# Antibody Fv variants against a bacterial PC4 domain protein

The target was a bacterial transcriptional coactivator p15 (PC4) C-terminal domain-containing protein: MAQLNFNIEDICGTLSENKDGWRKELTYISWNNRAAKFDLRSWDPDYQAMTKGITLTKDELIKLKEILNEMDFDKY

The starting Fv was: VH: QVQLVQSGAEVKKPGSSVKVSCKASGGKRRVYAISWVRQAPGQGLEYLGYIIMYRGFARYNQKFKGRVTITADKSTSTAYMELSSLRSEDTAVYYCARQERITAVNPALPYWGQGTMVTVSS VL: DVVMTQSPLSLPVTLGQPASISCRSSQSVLFNNGENLLYWFQQRPGQSPRRLIYKASNRDSGVPDRFSGSGSGTDFTLKISRVEAEDVGVYYCMQALERLPTFGQGTKLEIK

This is the structural model for those sequences.
């Protein structure tokens, strides 16, 4: 982790926080000086350790928003 | 244009505490860190610690752990550094400095406040 | 911790002549992306520090081209090709490879 280069450009929102202070967050992040993308993963409070995560394009995030808006969570 | 404006000079007695403020403005990023650095008269620069403004998470130079508390008020974009149990050796100019984003490596300190003189005397 | 050692600590220079300041780190400050996380600051009398050079060799905006930085790994140099009166002050190197940066002791540049 300390060897991976990243720049968190924005923290768009926090989905959850566990008792150890790790937060599952949507970020706008650049990896290895590449163009920033959206990313979902958990971070420690100092943003030095992270879980595995998934990167999303802007278009994928917009589509996810549409999917979530049509869901009925009471079914699950 | 990032600007950092610090609170005014303080004269304190030994054993008391001081709290210095640093108001950040002009930056376009909501995610940044504020560092605190001090300089005793005629001496070099000494790094105290930083705070990640978004989280309120602070990390301290171990030399100062237990006496320094760094906090943030996100609603006013203001960081605070409080130093307790003051001694004459704490007489120094205290600077804040800002880094525009959270990175895998630590701050490059491109933006500095004007400094706050804290004098500790009997 | 990474210890930063500057030399000389005092540097009297004749106006218009070159100046050179050395900074040595106790361990390499080379990051895994090939960048040296070494920074130079100028502090004029009565002023806040001002960053001059970032990542060993890059001048900040507004810094005159008579200032240059070089070096890699553990040995770094700040050069002023022709010292001017406004260059009087103290110069600091700083490493930012560690989570908490450390500074050199400073080099006081003065006109003799």
């Amino acid at each position: 982790m300390a060897q991976l280069n990243f720049n968190i450009e924005d923290i768009c929102g926090t989905l959850s926080e566990n008792k150890d202070g790790w937060r599952k967050e949507l970020t706008y992040i650049s990896w290895n000086n590449r163009a920033a993308k959206f990313d979902l993963r958990s971070w420690d409070p100092d943003y030095q350790a992270m879980t595995k995560g998934i990167t999303l394009t802007k278009d994928e995030l917009i589509k996810l928003k549409e999917i979530l808006n049509e869901m009925d969570f009471d079914k699950y | 244009q990032v600007q950092l404006v610090q609170s005014g000079a303080e004269v304190k007695k030994p054993g008391s505490s001081v709290k210095v403020s640093c108001k950040a403005s002009g930056g376009k990023r909501r995610v940044y860190a504020i560092s605190w650095v001090r300089q005793a008269p005629g001496q070099g620069l000494e790094y105290l610690g930083y705070i990640i403004m978004y989280r309120g998470f602070a990390r301290y130079n171990q030399k100062f752990k237990g006496r320094v508390t760094i906090t943030a008020d996100k609603s006013t974009s203001t960081a605070y550094m409080e130093l307790s149990s003051l001694r004459s050796e704490d007489t120094a100019v205290y600077y804040c400095a800002r880094q525009e984003r959270i990175t895998a490596v630590n701050p490059a300190l491109p933006y500095w406040g004007q400094g706050t003189m804290v004098t500790v005397s009997s | 911790d990474v210890v930063m050692t500057q030399s000389p600590l005092s540097l009297p220079v004749t106006l218009g002549q070159p100046a050179s300041i050395s900074c040595r780190s106790s361990q390499s400050v080379l990051f895994n992306n090939g960048e040296n996380l070494l920074y130079w600051f100028q502090q004029r009398p009565g002023q806040s520090p001002r960053r001059l050079i970032y990542k060993a060799s890059n001048r900040d905006s507004g810094v005159p081209d008579r200032f240059s930085g070089s070096g890699s790994g553990t040995d770094f140099t700040l050069k002023i090709s022709r010292v001017e009166a406004e260059d009087v002050g103290v110069y600091y190197c700083m490493q930012a490879l560690e989570r908490l940066p450390t500074f050199g002791q400073g080099t006081k540049l003065e006109i003799k």

Binder residues are marked heavy or light and numbered sequentially along each chain; all others belong to the target. Every structure and outcome here was computed, and none was measured.

The site combined a target strand running from F6 to I11 with a loop spanning D44 to Q48. Heavy CDR-H3 paired with the strand backbone, CDR-H1 met the acidic target residues E9 and D10, and CDR-H2 and light CDR-L3 gathered around the loop. Each design was built on and compared with the template, the best variant up to that point.

## Heavy Y50K and I52K

These replacements left predicted affinity about the same, and the template was kept. Heavy Y50 had hydrogen-bonded to target D46, while heavy I52 lay against D46 and Y47. The variant docked differently, with heavy K52 salt-bridged to D10 and heavy K50 lacking a stable partner. The new charge pair may have offset the losses.

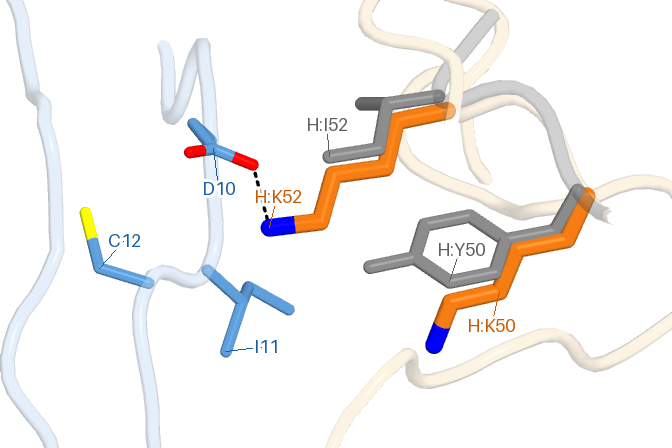
Heavy Y50K and I52K near target D10, I11 and C12, with the template overlaid on the variant's pose (old side chains gray, new orange, target blue). Throughout, dashed lines are the polar contacts of just the one model drawn; a bond that most other predictions lack is treated as absent in the text.

## Heavy R101M and I102L

This pair was predicted to improve binding and became the template. Heavy R101 had touched target N7 and salt-bridged to E9, whereas methionine lay along N7, I8 and E9. Heavy L102 preserved the backbone hydrogen bond to I8 and the packing against I8 and Y47, and heavy V31 gained contact with E9. Close packing along the strand may have been worth more than the salt bridge.

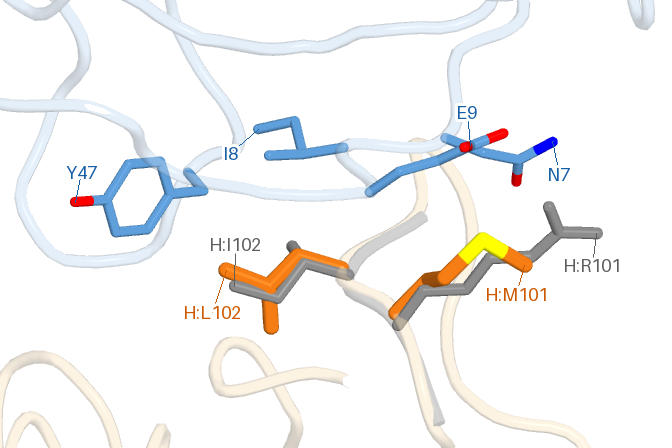
Heavy R101M and I102L beside target N7, I8, E9 and Y47.

## Heavy V31I and M101R

Predicted affinity was lower, so neither replacement was kept. Heavy R101 recovered its salt bridge to target E9 but gave up I8. Heavy I31 held D10 and I11 but lost E9, and heavy I52 slipped off Y47. This was consistent with a preference for methionine at heavy 101, although the bulkier residue at heavy 31 could also have mattered.

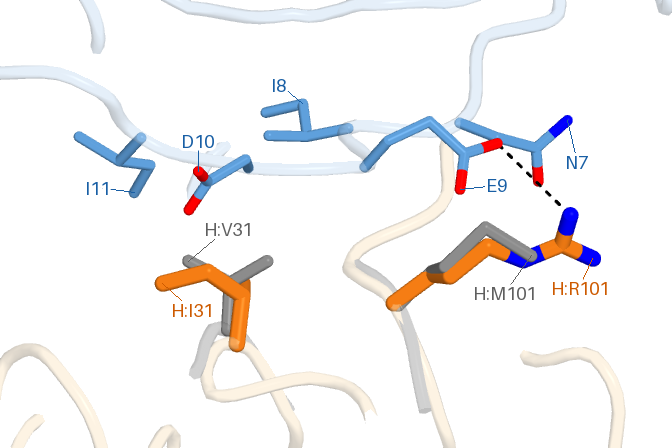
Heavy V31I and M101R along target N7 to I11.

## Heavy R29V and R55F

The modelled interaction got weaker, and the template stayed. Heavy R55 had salt-bridged to target E17, hydrogen-bonded to the G21 backbone and rested against P45, Y47 and the like-charged R23. In a different pose, heavy F55 met F6, I8 and Y47, while heavy V29 lost arginine's bridge to E9 and only grazed D46. Removing both charges probably loosened the original orientation.

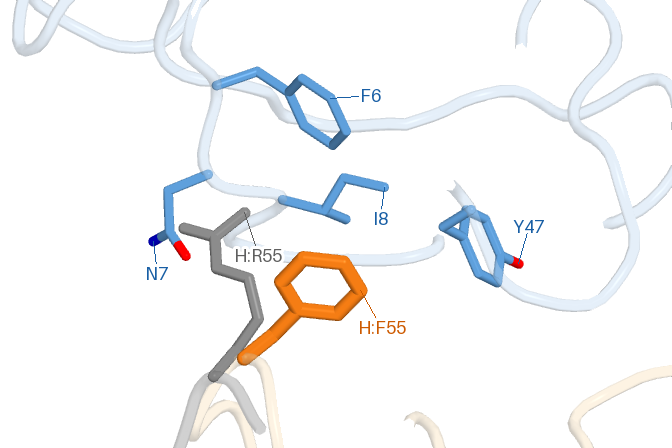
Heavy R55F near target F6, N7, I8 and Y47, with the template overlaid on the variant's pose.

## Heavy R55Y and L102H

This design was a far poorer predicted binder and was dropped. It could not be placed reliably, so its contacts were unknown. Tyrosine lacked the charge that had paired with target E17, and histidine put a polar ring where leucine had met I8 and Y47. Either could have contributed.

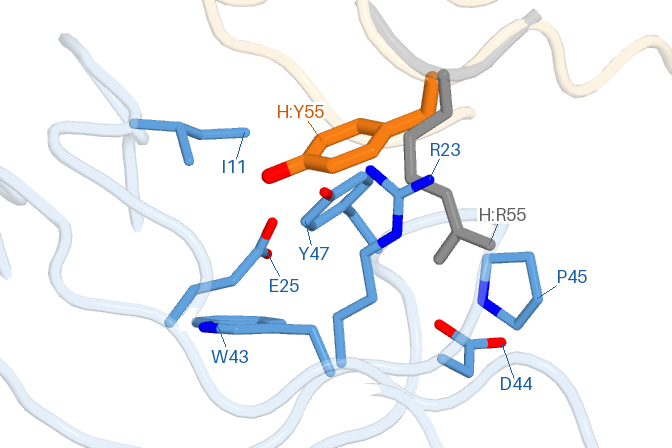
Heavy R55Y near target R23, E25, P45 and Y47, with the variant overlaid on the template's pose.

## Heavy R55Y and T103G

The combination was computed to be strongly unfavorable and was set aside. Heavy Y55 hydrogen-bonded to target T14 and E25 and touched I11, R23 and Y47, but arginine's links to E17 and G21 were gone. Glycine at heavy 103 lost a backbone hydrogen bond to Q48 and may have made the loop more flexible. Heavy V31, Y54 and L102 also lost interactions with E9, T14 and I8, respectively.

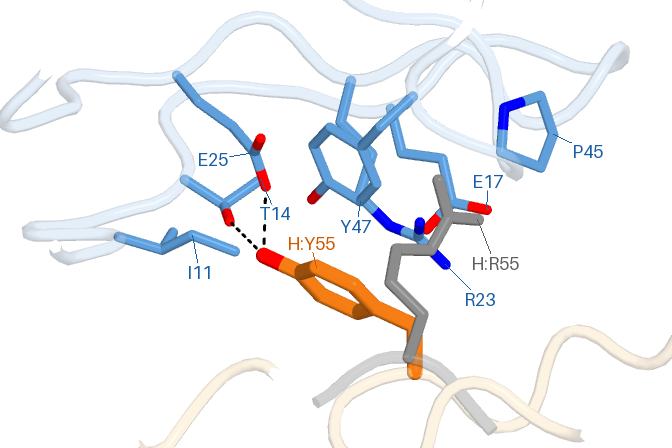
Heavy R55Y among target T14, E17, R23, E25 and Y47.

## Heavy I52S and L102I

Predicted affinity fell sharply, leaving the template unchanged. No dependable pose emerged. Both original residues had touched target Y47, and heavy I52 had also covered D46. Shrinking it to a polar serine was the more drastic chemical change and thus the likelier cause.

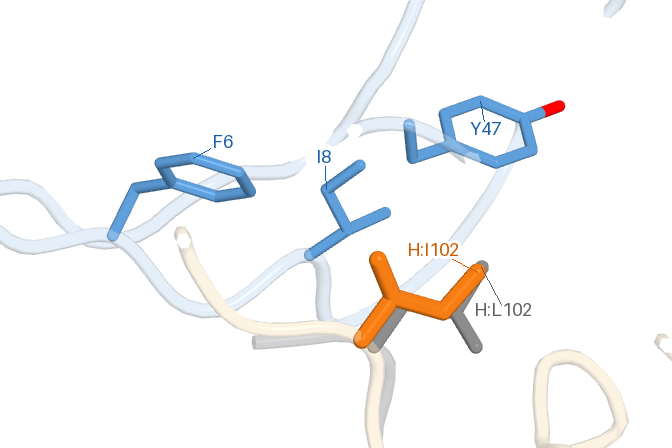
Heavy L102I beside target F6, I8 and Y47.

## Heavy F57N and light R99S

These replacements were predicted to impair binding severely and were not retained. Heavy F57 had rested on target P45 and D46, while light R99 had salt-bridged to D46 and hydrogen-bonded to Q48. The variant's placement was uncertain, but small neutral side chains presumably held this loop less well than a ring and a positive charge.

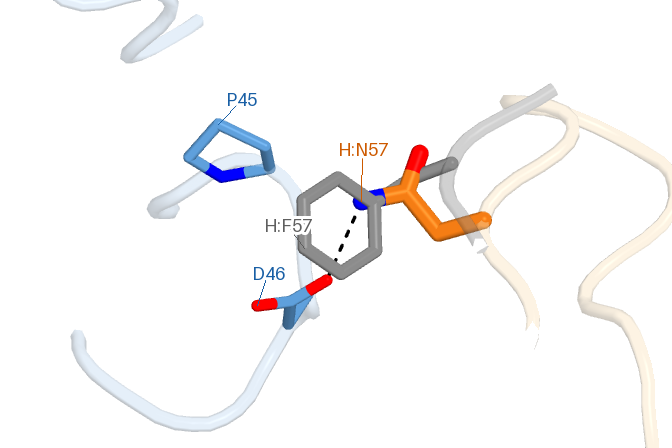
Heavy F57N beside target P45 and D46.

## Heavy L102I and light N33Y

The modelled interaction was about as strong as before, and the template remained. Heavy I102 reproduced leucine's contacts with target I8 and Y47. Light N33 had only brushed target N5, whereas tyrosine packed against and hydrogen-bonded to target N32. That gain may have been balanced elsewhere, since heavy V31 left E9 and both heavy T103 and light R99 lost hydrogen bonds to Q48.

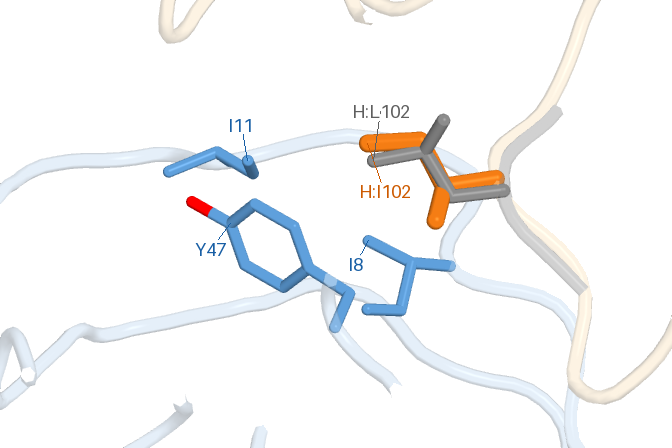
Heavy L102I with target I8, I11 and Y47.

## Heavy I52Y and A104N

This design was a poorer predicted binder and was discarded. Heavy Y52 kept the packing against target D46 and Y47 and added hydrogen bonds to D46. Heavy N104 still touched N5 and F6, but hydrogen bonds to the L4 and F6 backbone replaced alanine's main-chain pairing with F6. Heavy T103 gained bonds to F6 and N7, while it and light R99 lost theirs to Q48. The added polar contacts may not have repaid the cost of shedding water and rearranging the loop.

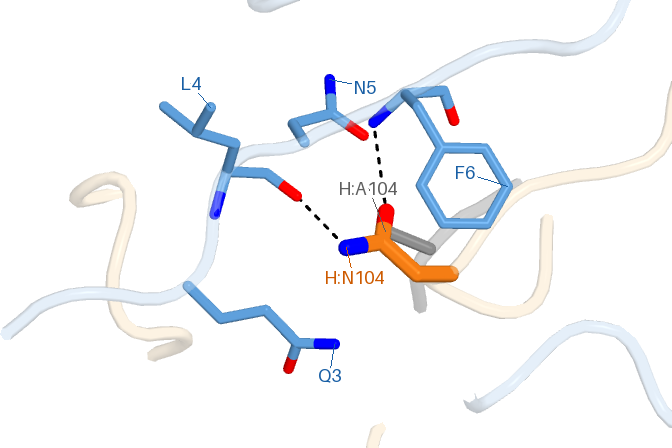
Heavy A104N beside target Q3, L4, N5 and F6.

## Heavy R29F and L102I

Predicted affinity was higher, and this design became the template. Heavy F29 lay against target E9 without arginine's salt bridge, and heavy I102 kept leucine's contacts. Heavy V31 gained I8, while heavy T103 lost its bond to Q48. Since heavy L102I had appeared in a neutral design, the ring at heavy 29 seemed the likelier contributor, though it was not tested alone.

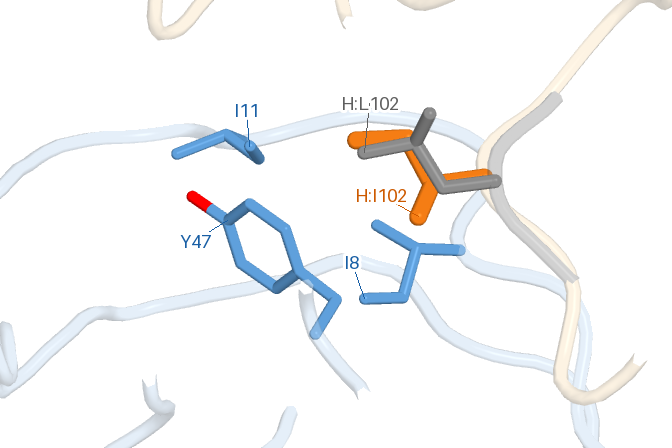
Heavy L102I next to target I8, I11 and Y47.

## Heavy A33S and I52L

The modelled interaction got stronger, and both replacements entered the template. Heavy 33 had no lasting target contact as alanine or serine. Heavy L52 covered target D46 and Y47 as isoleucine had, and heavy V31 lost I8. These contacts did not explain the gain.

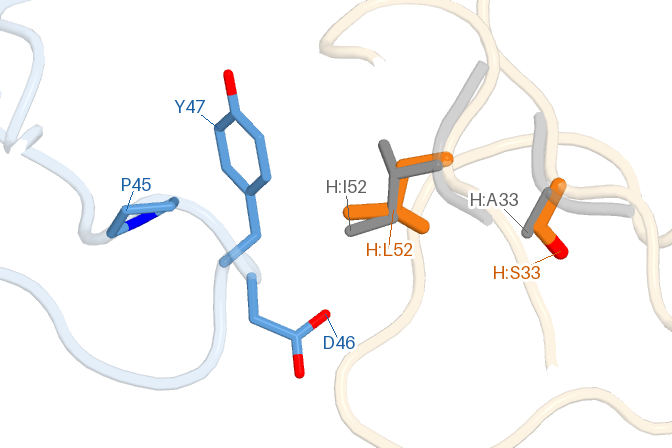
Heavy A33S and I52L with target P45, D46 and Y47.

## Heavy F29T and F57Y

This pair was computed to be unfavorable, so the template stood. Heavy T29 scarcely reached target E9, which phenylalanine had covered, while heavy Y57 kept the contacts with P45 and D46. Lost packing at heavy 29 was the simpler explanation, although a cost from tyrosine's hydroxyl remained possible.

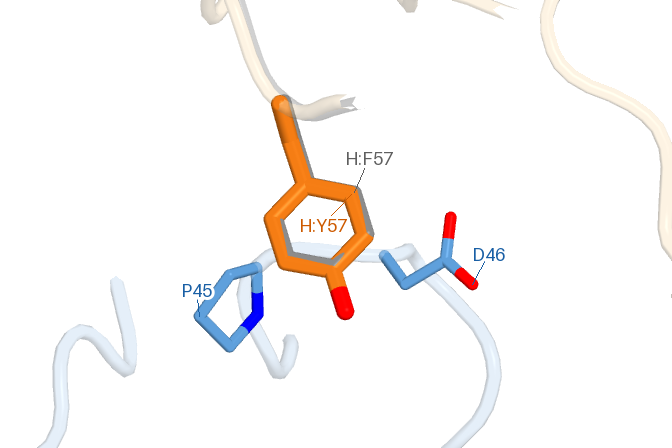
Heavy F57Y beside target P45 and D46.

## Heavy R55K and light E35D

Predicted affinity was much lower, and the design was dropped. The pose shifted, with heavy K55 touching target N7 and E9 instead of arginine's site around E17. Light E35 had skimmed target N5 and N33, but aspartate sat near the like-charged E17. Light R99 also lost its bridge to D46. Charge alone was insufficient, perhaps because lysine could not mimic arginine's flat array of hydrogen-bond donors.

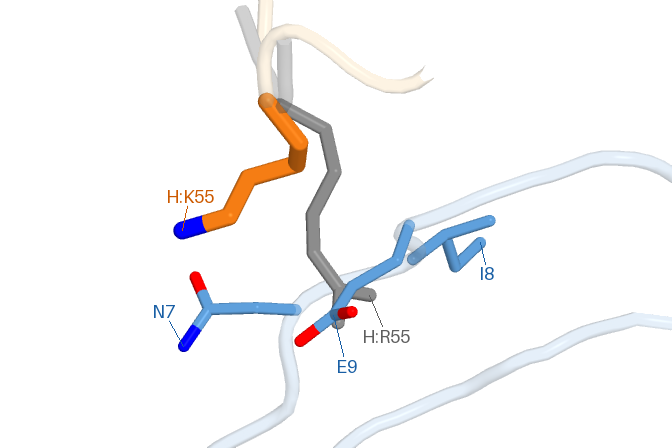
Heavy R55K near target N7, I8 and E9, with the template overlaid on the variant's pose.

## Heavy F29R and R30K

These replacements were predicted to impair binding and were not kept. Heavy R29 exchanged ring packing for a salt bridge to target E9. Heavy K30 preserved the bridge to D10 and added a hydrogen bond to the I11 backbone. The result again suggested that E9 was better met by packing, though the lysine may have shared responsibility.

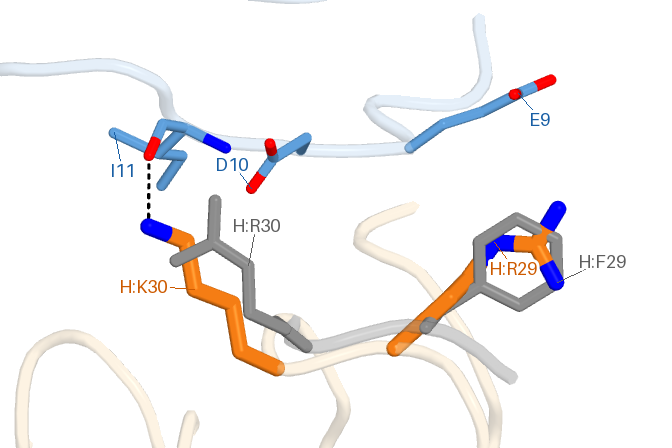
Heavy F29R and R30K beside target E9, D10 and I11.

## Heavy R29F, A33S, I52L and R101M together

The best design carried these four net replacements and was a far better predicted binder than the start, with a confidently modelled interface: VH: QVQLVQSGAEVKKPGSSVKVSCKASGGKFRVYSISWVRQAPGQGLEYLGYILMYRGFARYNQKFKGRVTITADKSTSTAYMELSSLRSEDTAVYYCARQEMITAVNPALPYWGQGTMVTVSS VL: DVVMTQSPLSLPVTLGQPASISCRSSQSVLFNNGENLLYWFQQRPGQSPRRLIYKASNRDSGVPDRFSGSGSGTDFTLKISRVEAEDVGVYYCMQALERLPTFGQGTKLEIK

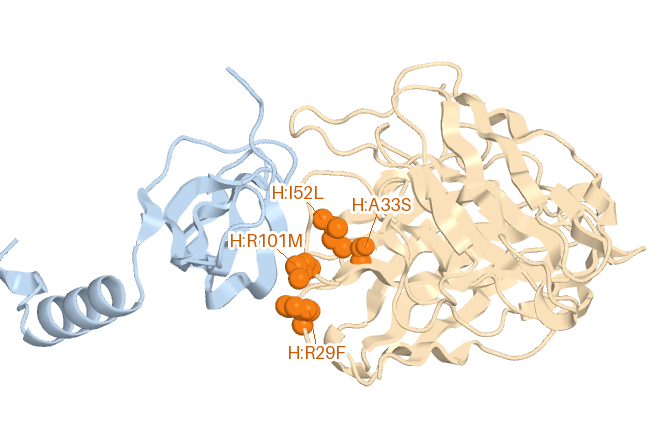
The final complex, with the target pale blue, the binder pale orange and side chains that differ from the start as orange spheres.

## What the target wanted from a binder

Along the target strand, the predictions favored backbone pairing through heavy 102 and 104, with isoleucine or leucine at the former and alanine at the latter. Around target E9, they leaned toward nonpolar heavy F29 and M101 over arginines, with heavy V31 alongside and heavy R30 paired with D10.

At the target loop, they favored an aliphatic residue at heavy 52, leucine in the best design, and phenylalanine at heavy 57. Heavy Y50, heavy R59 and light R99 supplied polar partners for D46. Heavy R55 appeared to anchor the pose at E17, since every design replacing it had lower predicted affinity.

Because replacements came in pairs, these preferences remained inferences. The predictions argued against aromatics or lysine at heavy 55, serine or tyrosine at heavy 52, small residues at heavy 29, and removing heavy F57 and light R99 together. Adding a salt bridge or hydrogen bond did not reliably raise predicted affinity.